# Nanobody edits against an aromatic-ring-hydroxylating dioxygenase β subunit

Target, the Alcaligenaceae β subunit (possibly a single domain): MKMIAPDAELRTNIEDFLIAEARMLDQRRFEEWASLFTEDGYYWAPSKPEQQDPWNEVSLFFDDREIMENRIARLRHPKIYAQLPASRAVRQISNIKIDDHEEGGLIQAHSTFFMFEHRPTLPHPVERIFAGHVTHCLLRSDGTFKIASKKVLIANCDAVHDPMFVYF

Starting nanobody, numbered sequentially like the target: QVQLQESGGGLVQPGGSLRLSCAASGSIDSLYQVGWYRQAPGKQREPVAISISRRYRLYAEPVKGRFTISRDNAQNKVYLQMNSLKPEDTAVYYCWLRQADSFDSSWGQGTQVTVSS

Here is the predicted structure of the unmutated complex.
């Protein structure tokens, strides 16, 4: 294991990447967002605060590239929810910490997020607030990064949730 | 709501094999997580094998290497191949589905597996 303290340029580049990712998601550019993942990459949202890996228990999300594509297709054309308006989301990314260990060219970046979701249904809108801790495992690629894995631990992960039509 | 019906249970000798089948009443696509749970007398229902996607499958530690989950989305069926069966595998086995975005679950009625000399 190689120990590397992040320099200011690396930190700035990771911050810019996370901001660009957040903008893609807020703008519903899901296909571009999914392309940020490596071919073997995955998106993981645990269902319990103590869940240690995505393999031994069912999670809120555990999407490889195939599952991401299918979920995104449903978000574009939700035949079951044809009368439901698309969600509008605004999220903030903060508290960025980059681990001083880099293994196999992978960098772990930690952050927190706050996301407001507005679905303008009638007669009353449906609104939700999500907040959580995010870990990105990033691979350097062509002057930027690819996501090898993204872990999103939302604060209320073990609550009963209505259906989710978002990515965090 | 998808309805589930299990089959393939029965009495088998230790070391034997069984294949459980679960028929779903509606289409199951890649956004359905599918699996098998079991419940032995006096115990809580526990996960046995869960197919998250075509790539990712989860197995309870006692069945790793002996049990294999598979699914046939074209025929709306889920299977559990159980090899090298032990008396400890005796239980009612339940088919389970969960839609990944709505989190709604469906359970089968269960099929008895008994491993005994």

None of these binders has been made or tested; all structures and binding effects are predictions.

## I52R/R55Y

In the binder's CDR2, I52 rests against target F62 and R55 against target D40. The verdict on I52R/R55Y: probably a much worse binder than the starting design, which remains the reference. No reliable pose emerges. A charge beside the phenylalanine ring may be costly, but either edit could be responsible.

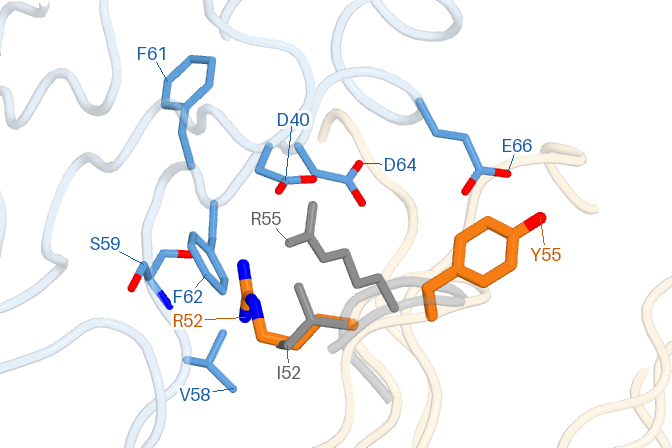
I52R/R55Y overlaid on the earlier pose near target D40, F62 and D64, with old side chains gray, new ones orange and target residues blue. Only one of the repeated predictions is pictured each time, with dashes for its possible hydrogen bonds; some don't hold up in repeat predictions, and the text doesn't count them.

## A100L/S102T

In CDR3, A100 grazes target L60 and R71, while S102 lies against target P163. With A100L/S102T, the complex is predicted to strengthen, and this mutant becomes the reference. L100 only brushes target I67 and R71, T102 keeps the proline contact, and binder D101 now reaches target F165. The added carbon may help seat the loop.

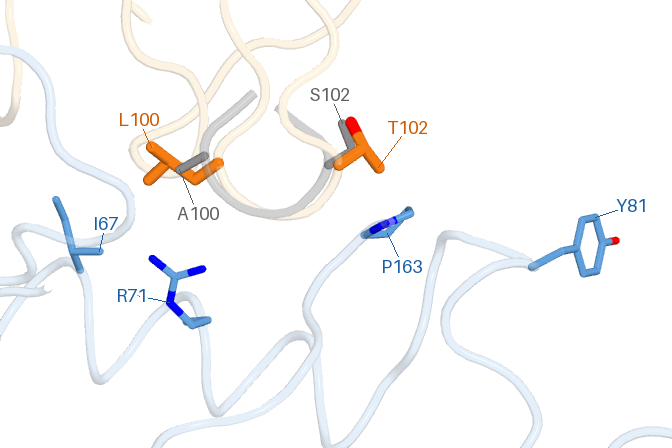
A100L/S102T with target I67, R71 and P163.

## D29Y/R55Q

D29 in CDR1 forms a salt bridge with target R74, and R55 skims target D40 and D64. Should these become Y and Q, recognition is expected to deteriorate, so the reference stands. Y29 finds no stable partner and Q55 stays marginal. The lost charge pair is a plausible cause.

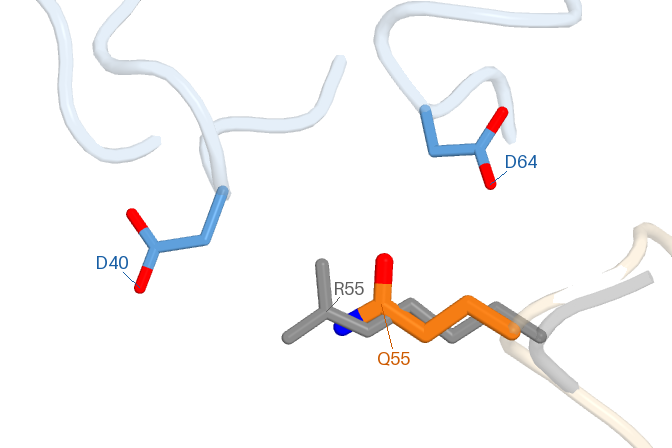
R55Q with target D40 and D64.

## R54S/D101L

R54 pairs with target E66. D101 pairs with target R71 and R74, touches F165 and makes a backbone hydrogen bond to M164. The R54S/D101L mutant's predicted binding outperforms the reference, and both edits carry forward.

S54 hydrogen-bonds to target D64. L101 keeps the backbone bond and lies against target R71, R74 and F165. Arginine has a long hydrocarbon stem, so nonpolar packing may more than repay the lost salt bridges.

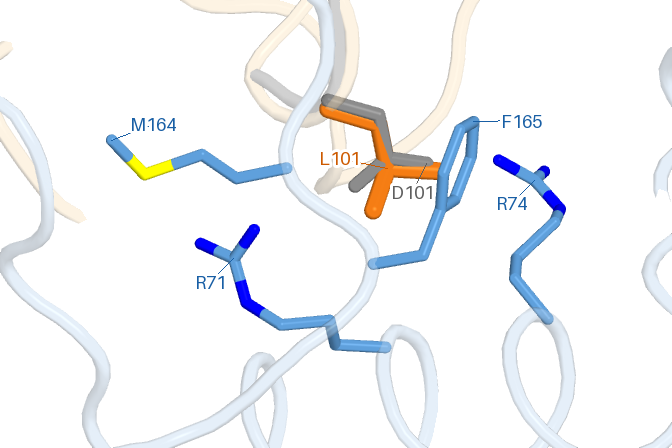
D101L with target R71, R74, M164 and F165.

## D29Q/L31F

D29 pairs with target R74, and L31 sits against N70, R71 and R74 on the same target helix. D29Q/L31F is probably a worse binder and is dropped. Q29 hydrogen-bonds to target Y81 and F31 adds target I67, but the pose shifts and contacts with target V58 disappear. The missing charge or the larger ring may unsettle the fit.

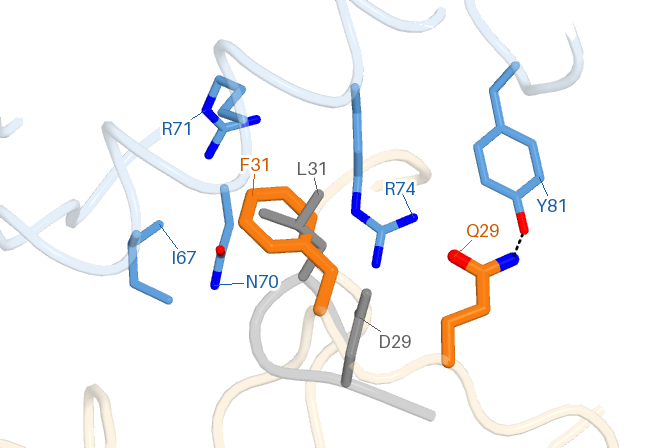
D29Q/L31F with target I67, N70, R71, R74 and Y81.

## L101D/F103L

L101 covers target R71, R74 and F165, while F103 contacts target L60, H161 and M164. Owing to L101D/F103L, the modelled complex weakens greatly, and the reference is kept. D101 regains its bridge to target R74, but L103 reaches only target M164. Leucine probably cannot span the ring's site, though the return to aspartate may also cost something.

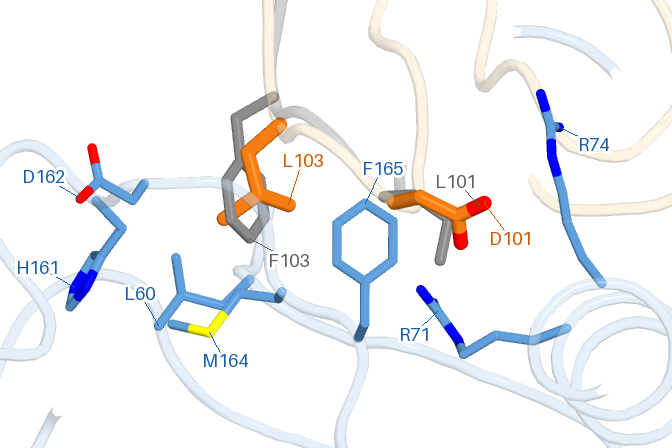
L101D/F103L with target L60, R74, H161, M164 and F165.

## S53D/S54L

In CDR2, S53 touches target F62 and S54 hydrogen-bonds to target D64. If S53D/S54L is made, predicted recognition deteriorates sharply, so neither edit is kept. The pose is uncertain. Aspartate could be repelled by target D64 and E66, and leucine lacks serine's hydrogen-bonding hydroxyl.

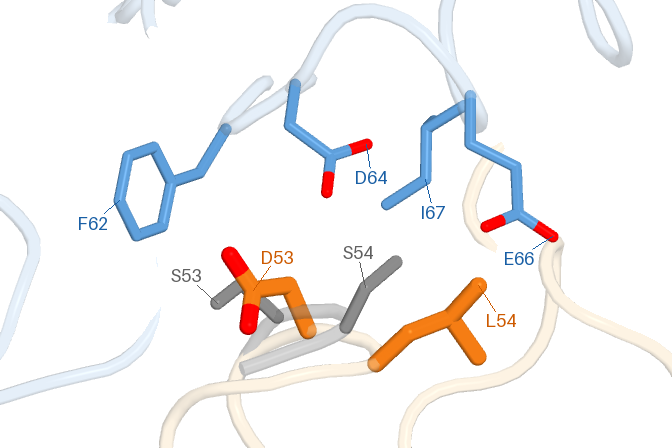
S53D/S54L with target F62, D64, E66 and I67.

## I50V/R55P

I50 leans on target V58, and in this reference R55 forms a salt bridge with target D40. The mutant's computed binding underperforms the reference, which stays. The shorter V50 hardly reaches the valine, P55 has no lasting contact, and binder S54 loses its bond to target D64. Proline's rigid backbone may distort CDR2.

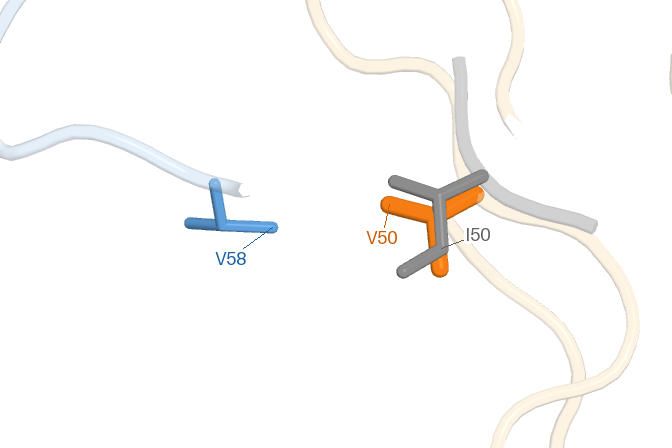
I50V with target V58.

## S30D/Y56E

S30 in CDR1 hydrogen-bonds to target N70, and Y56 in CDR2 lies against target W55. S30D/Y56E is probably a far worse binder and is discarded. The pose moves, leaving D30 unpartnered and E56 against target L139, while contacts with target V58 and F62 are lost. Glutamate is likely a poor substitute for a ring beside tryptophan.

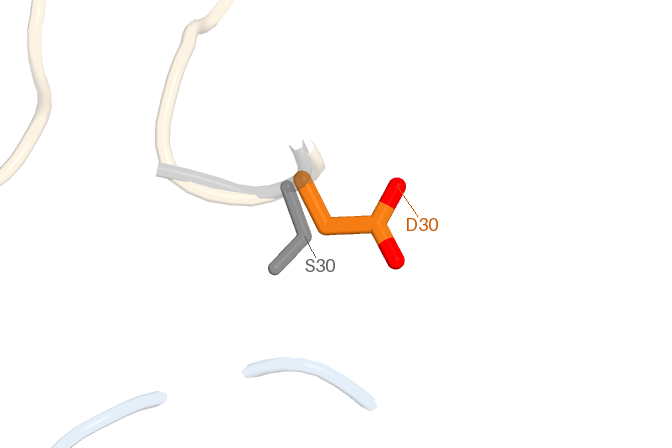
S30D, with the old binder overlaid on the new pose and no target residue near enough to draw.

## Y56R/F103S

Y56 contacts target W55, and F103 contacts target L60, H161 and M164. With both rings replaced, the complex is predicted to weaken greatly, and the reference holds. In a shifted pose, R56 meets target Y42, D64 and the D40 backbone, S103 has no consistent partner, and binder D29 loses target R74. The rings may act as anchors.

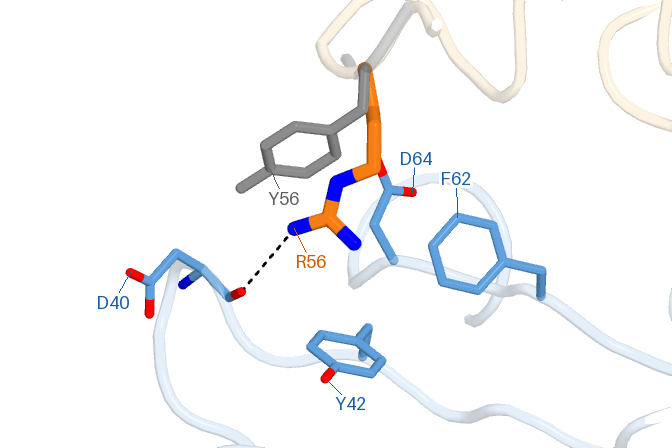
Y56R with target D40, Y42, F62 and D64, the old binder overlaid on the new pose.

## R98Q/L101P

In CDR3, R98 hydrogen-bonds to the target S59 backbone. L101 bonds to the target M164 backbone and covers R71, R74 and F165. Should R98Q/L101P be made, recognition is expected to fall steeply, so the reference is unchanged. No dependable pose is found. Glutamine has less reach than arginine, and proline has no backbone NH to donate; either could matter.

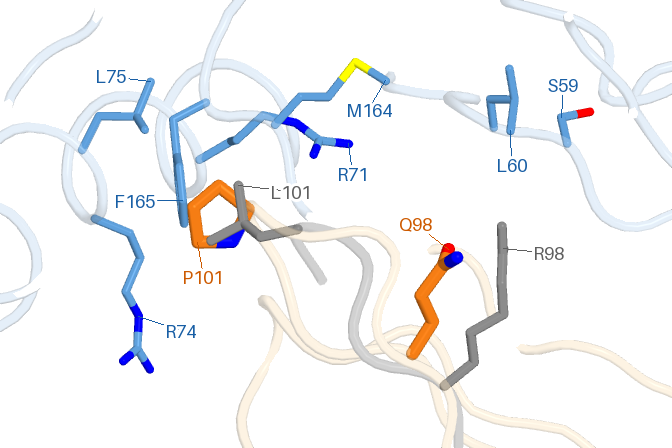
R98Q/L101P with target S59, R71, R74, M164 and F165.

## R98N/F103M

R98 bonds to the target S59 backbone, and F103 spans target L60, H161 and M164. This mutant's predicted binding falls far below the reference, and it is set aside. The pose shifts, N98 merely grazes target V58, and M103 keeps only target M164. Asparagine seems too short, and methionine lacks the ring's broad face.

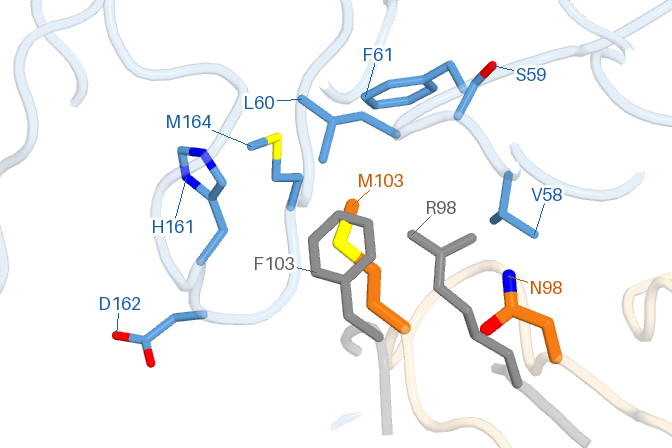
R98N/F103M with target V58, S59, L60, H161 and M164.

## I52L/S53T

In the current reference, I52 touches target W55 and S53 touches target F62. I52L/S53T is probably a much better binder and becomes the reference.

L52 reaches target W55, V58 and F62 together, T53 contacts target F62 and D64, and binder S54 adds target E66. Leucine branches farther from the backbone than isoleucine, which may suit this hydrophobic patch, while threonine adds a methyl and keeps the hydroxyl. Their separate contributions are unknown.

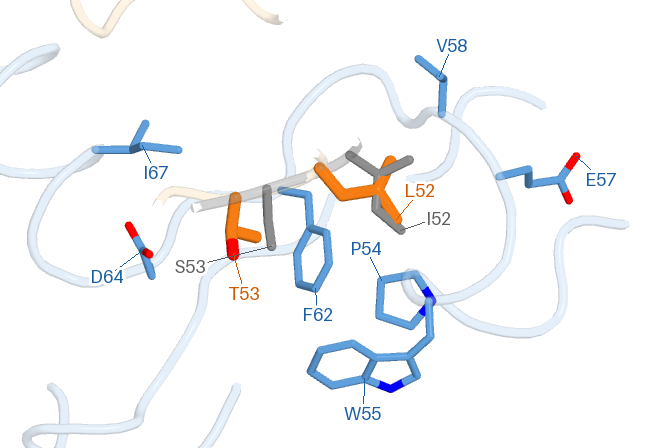
I52L/S53T with target W55, V58, F62 and D64.

## L31F/T53I

L31 rests on target N70, R71 and R74, and T53 on target F62 and D64. Owing to L31F/T53I, the modelled complex weakens markedly, so the reference stays. F31 keeps the same partners and I53 adds target W55, but binder L52 loses target V58 and binder L101 loses target R71. The extra bulk may displace these neighbors, although the contacts hardly explain so large a drop.

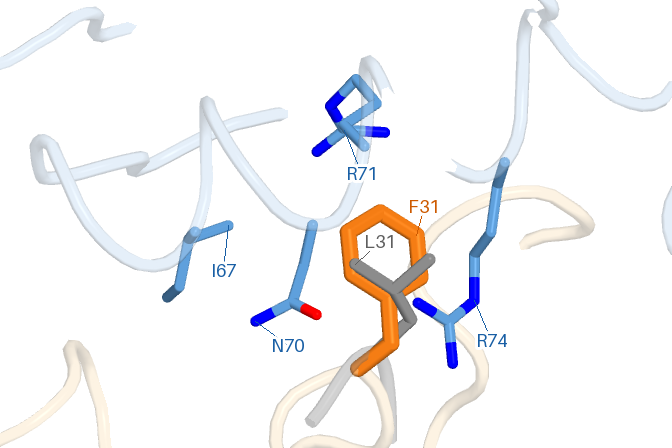
L31F with target I67, N70, R71 and R74.

## R57I/F103R

R57 in CDR2 has no regular target partner, while F103 contacts target L60, H161 and M164. If both edits are made, predicted recognition deteriorates, and the reference is retained. I57 also stays clear of the target. R103 touches target L60 and bonds to its backbone, which probably only partly offsets losing H161 and M164.

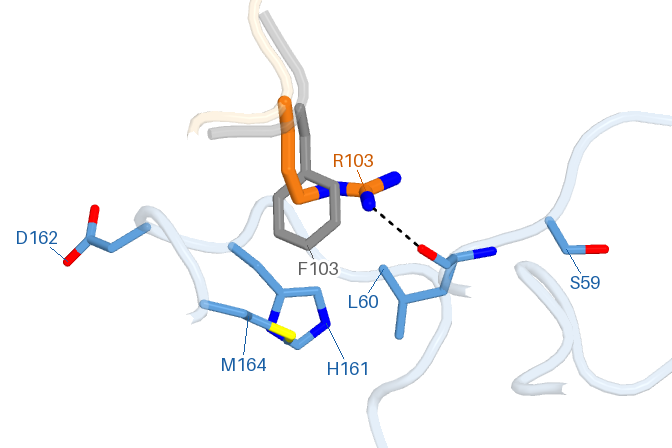
F103R with target S59, L60, H161 and M164.

## R55H/R98I

R55 just brushes target D64, whereas R98 lies against target V58 and bonds to the S59 backbone. The mutant's computed binding trails the reference by a wide margin, and it is dropped. Its pose is unreliable. Isoleucine's side chain cannot hydrogen-bond, which points toward position 98 without excluding R55H.

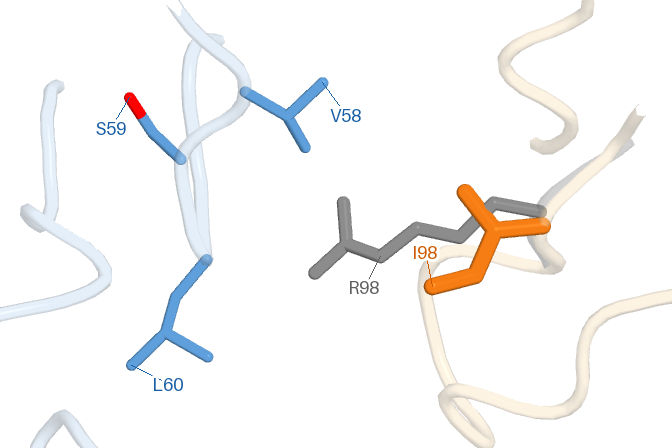
R98I overlaid on the earlier pose near target V58, S59 and L60.

## D29Y/W96M

D29 pairs with target R74, and W96 in CDR3 grazes target V58. D29Y/W96M is probably a much worse binder and is not kept. The nanobody docks differently, with Y29 against target W55 and M96 out of steady contact. The salt bridge may help orient the binder, and W96 may support CDR3.

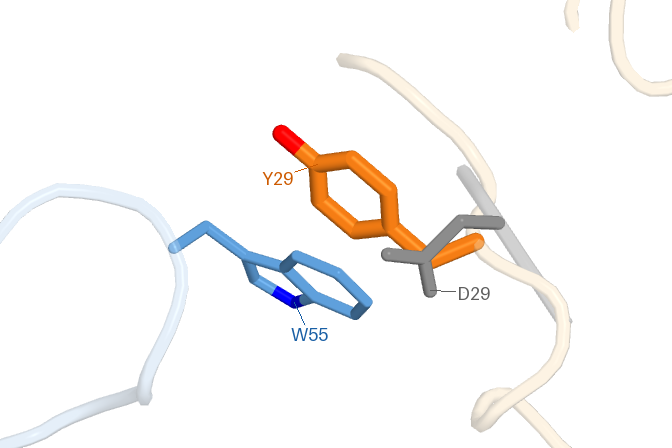
D29Y with target W55, the old binder overlaid on the new pose.

## Best design and what the target favors

The best design carries I52L/S53T/R54S/A100L/D101L/S102T. It is predicted to bind far better than the starting nanobody, with a confidently modelled interface.

Final sequence: QVQLQESGGGLVQPGGSLRLSCAASGSIDSLYQVGWYRQAPGKQREPVAISLTSRYRLYAEPVKGRFTISRDNAQNKVYLQMNSLKPEDTAVYYCWLRQLLTFDSSWGQGTQVTVSS

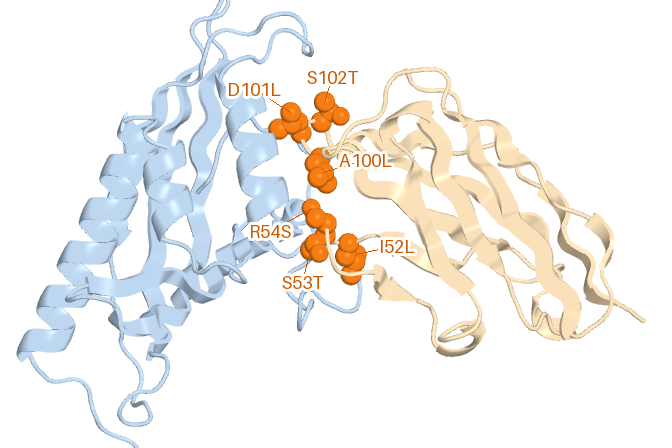
The final complex, with the target pale blue, the binder pale orange and the changed side chains as orange spheres.

Every mutant pairs two edits, so preferences at single positions are inferences.

On the target's W55/V58/F62 patch, the predictions favor nonpolar packing from binder I50, L52 and Y56. Beside it, they favor small hydroxyl-bearing residues, T53 and S54, against target D64 and E66.

Along the target helix, they favor binder D29 pairing with R74, S30 bonding to N70, and leucines at 31 and 101 against the arginines. L101 also preserves a backbone bond to target M164. Elsewhere in CDR3, they favor L100 and T102, the long R98 reaching the target S59 backbone, and an aromatic F103 spanning target L60, H161 and M164.

The predictions argue against replacing binder D29, Y56, R98 or F103, a ring at 31, charge at 52 or 53, large hydrophobic residues at 53 or 54, and proline at 55 or 101. Every mutant that replaces R55 also fares worse, despite its variable contacts, so leaving it alone is the cautious choice.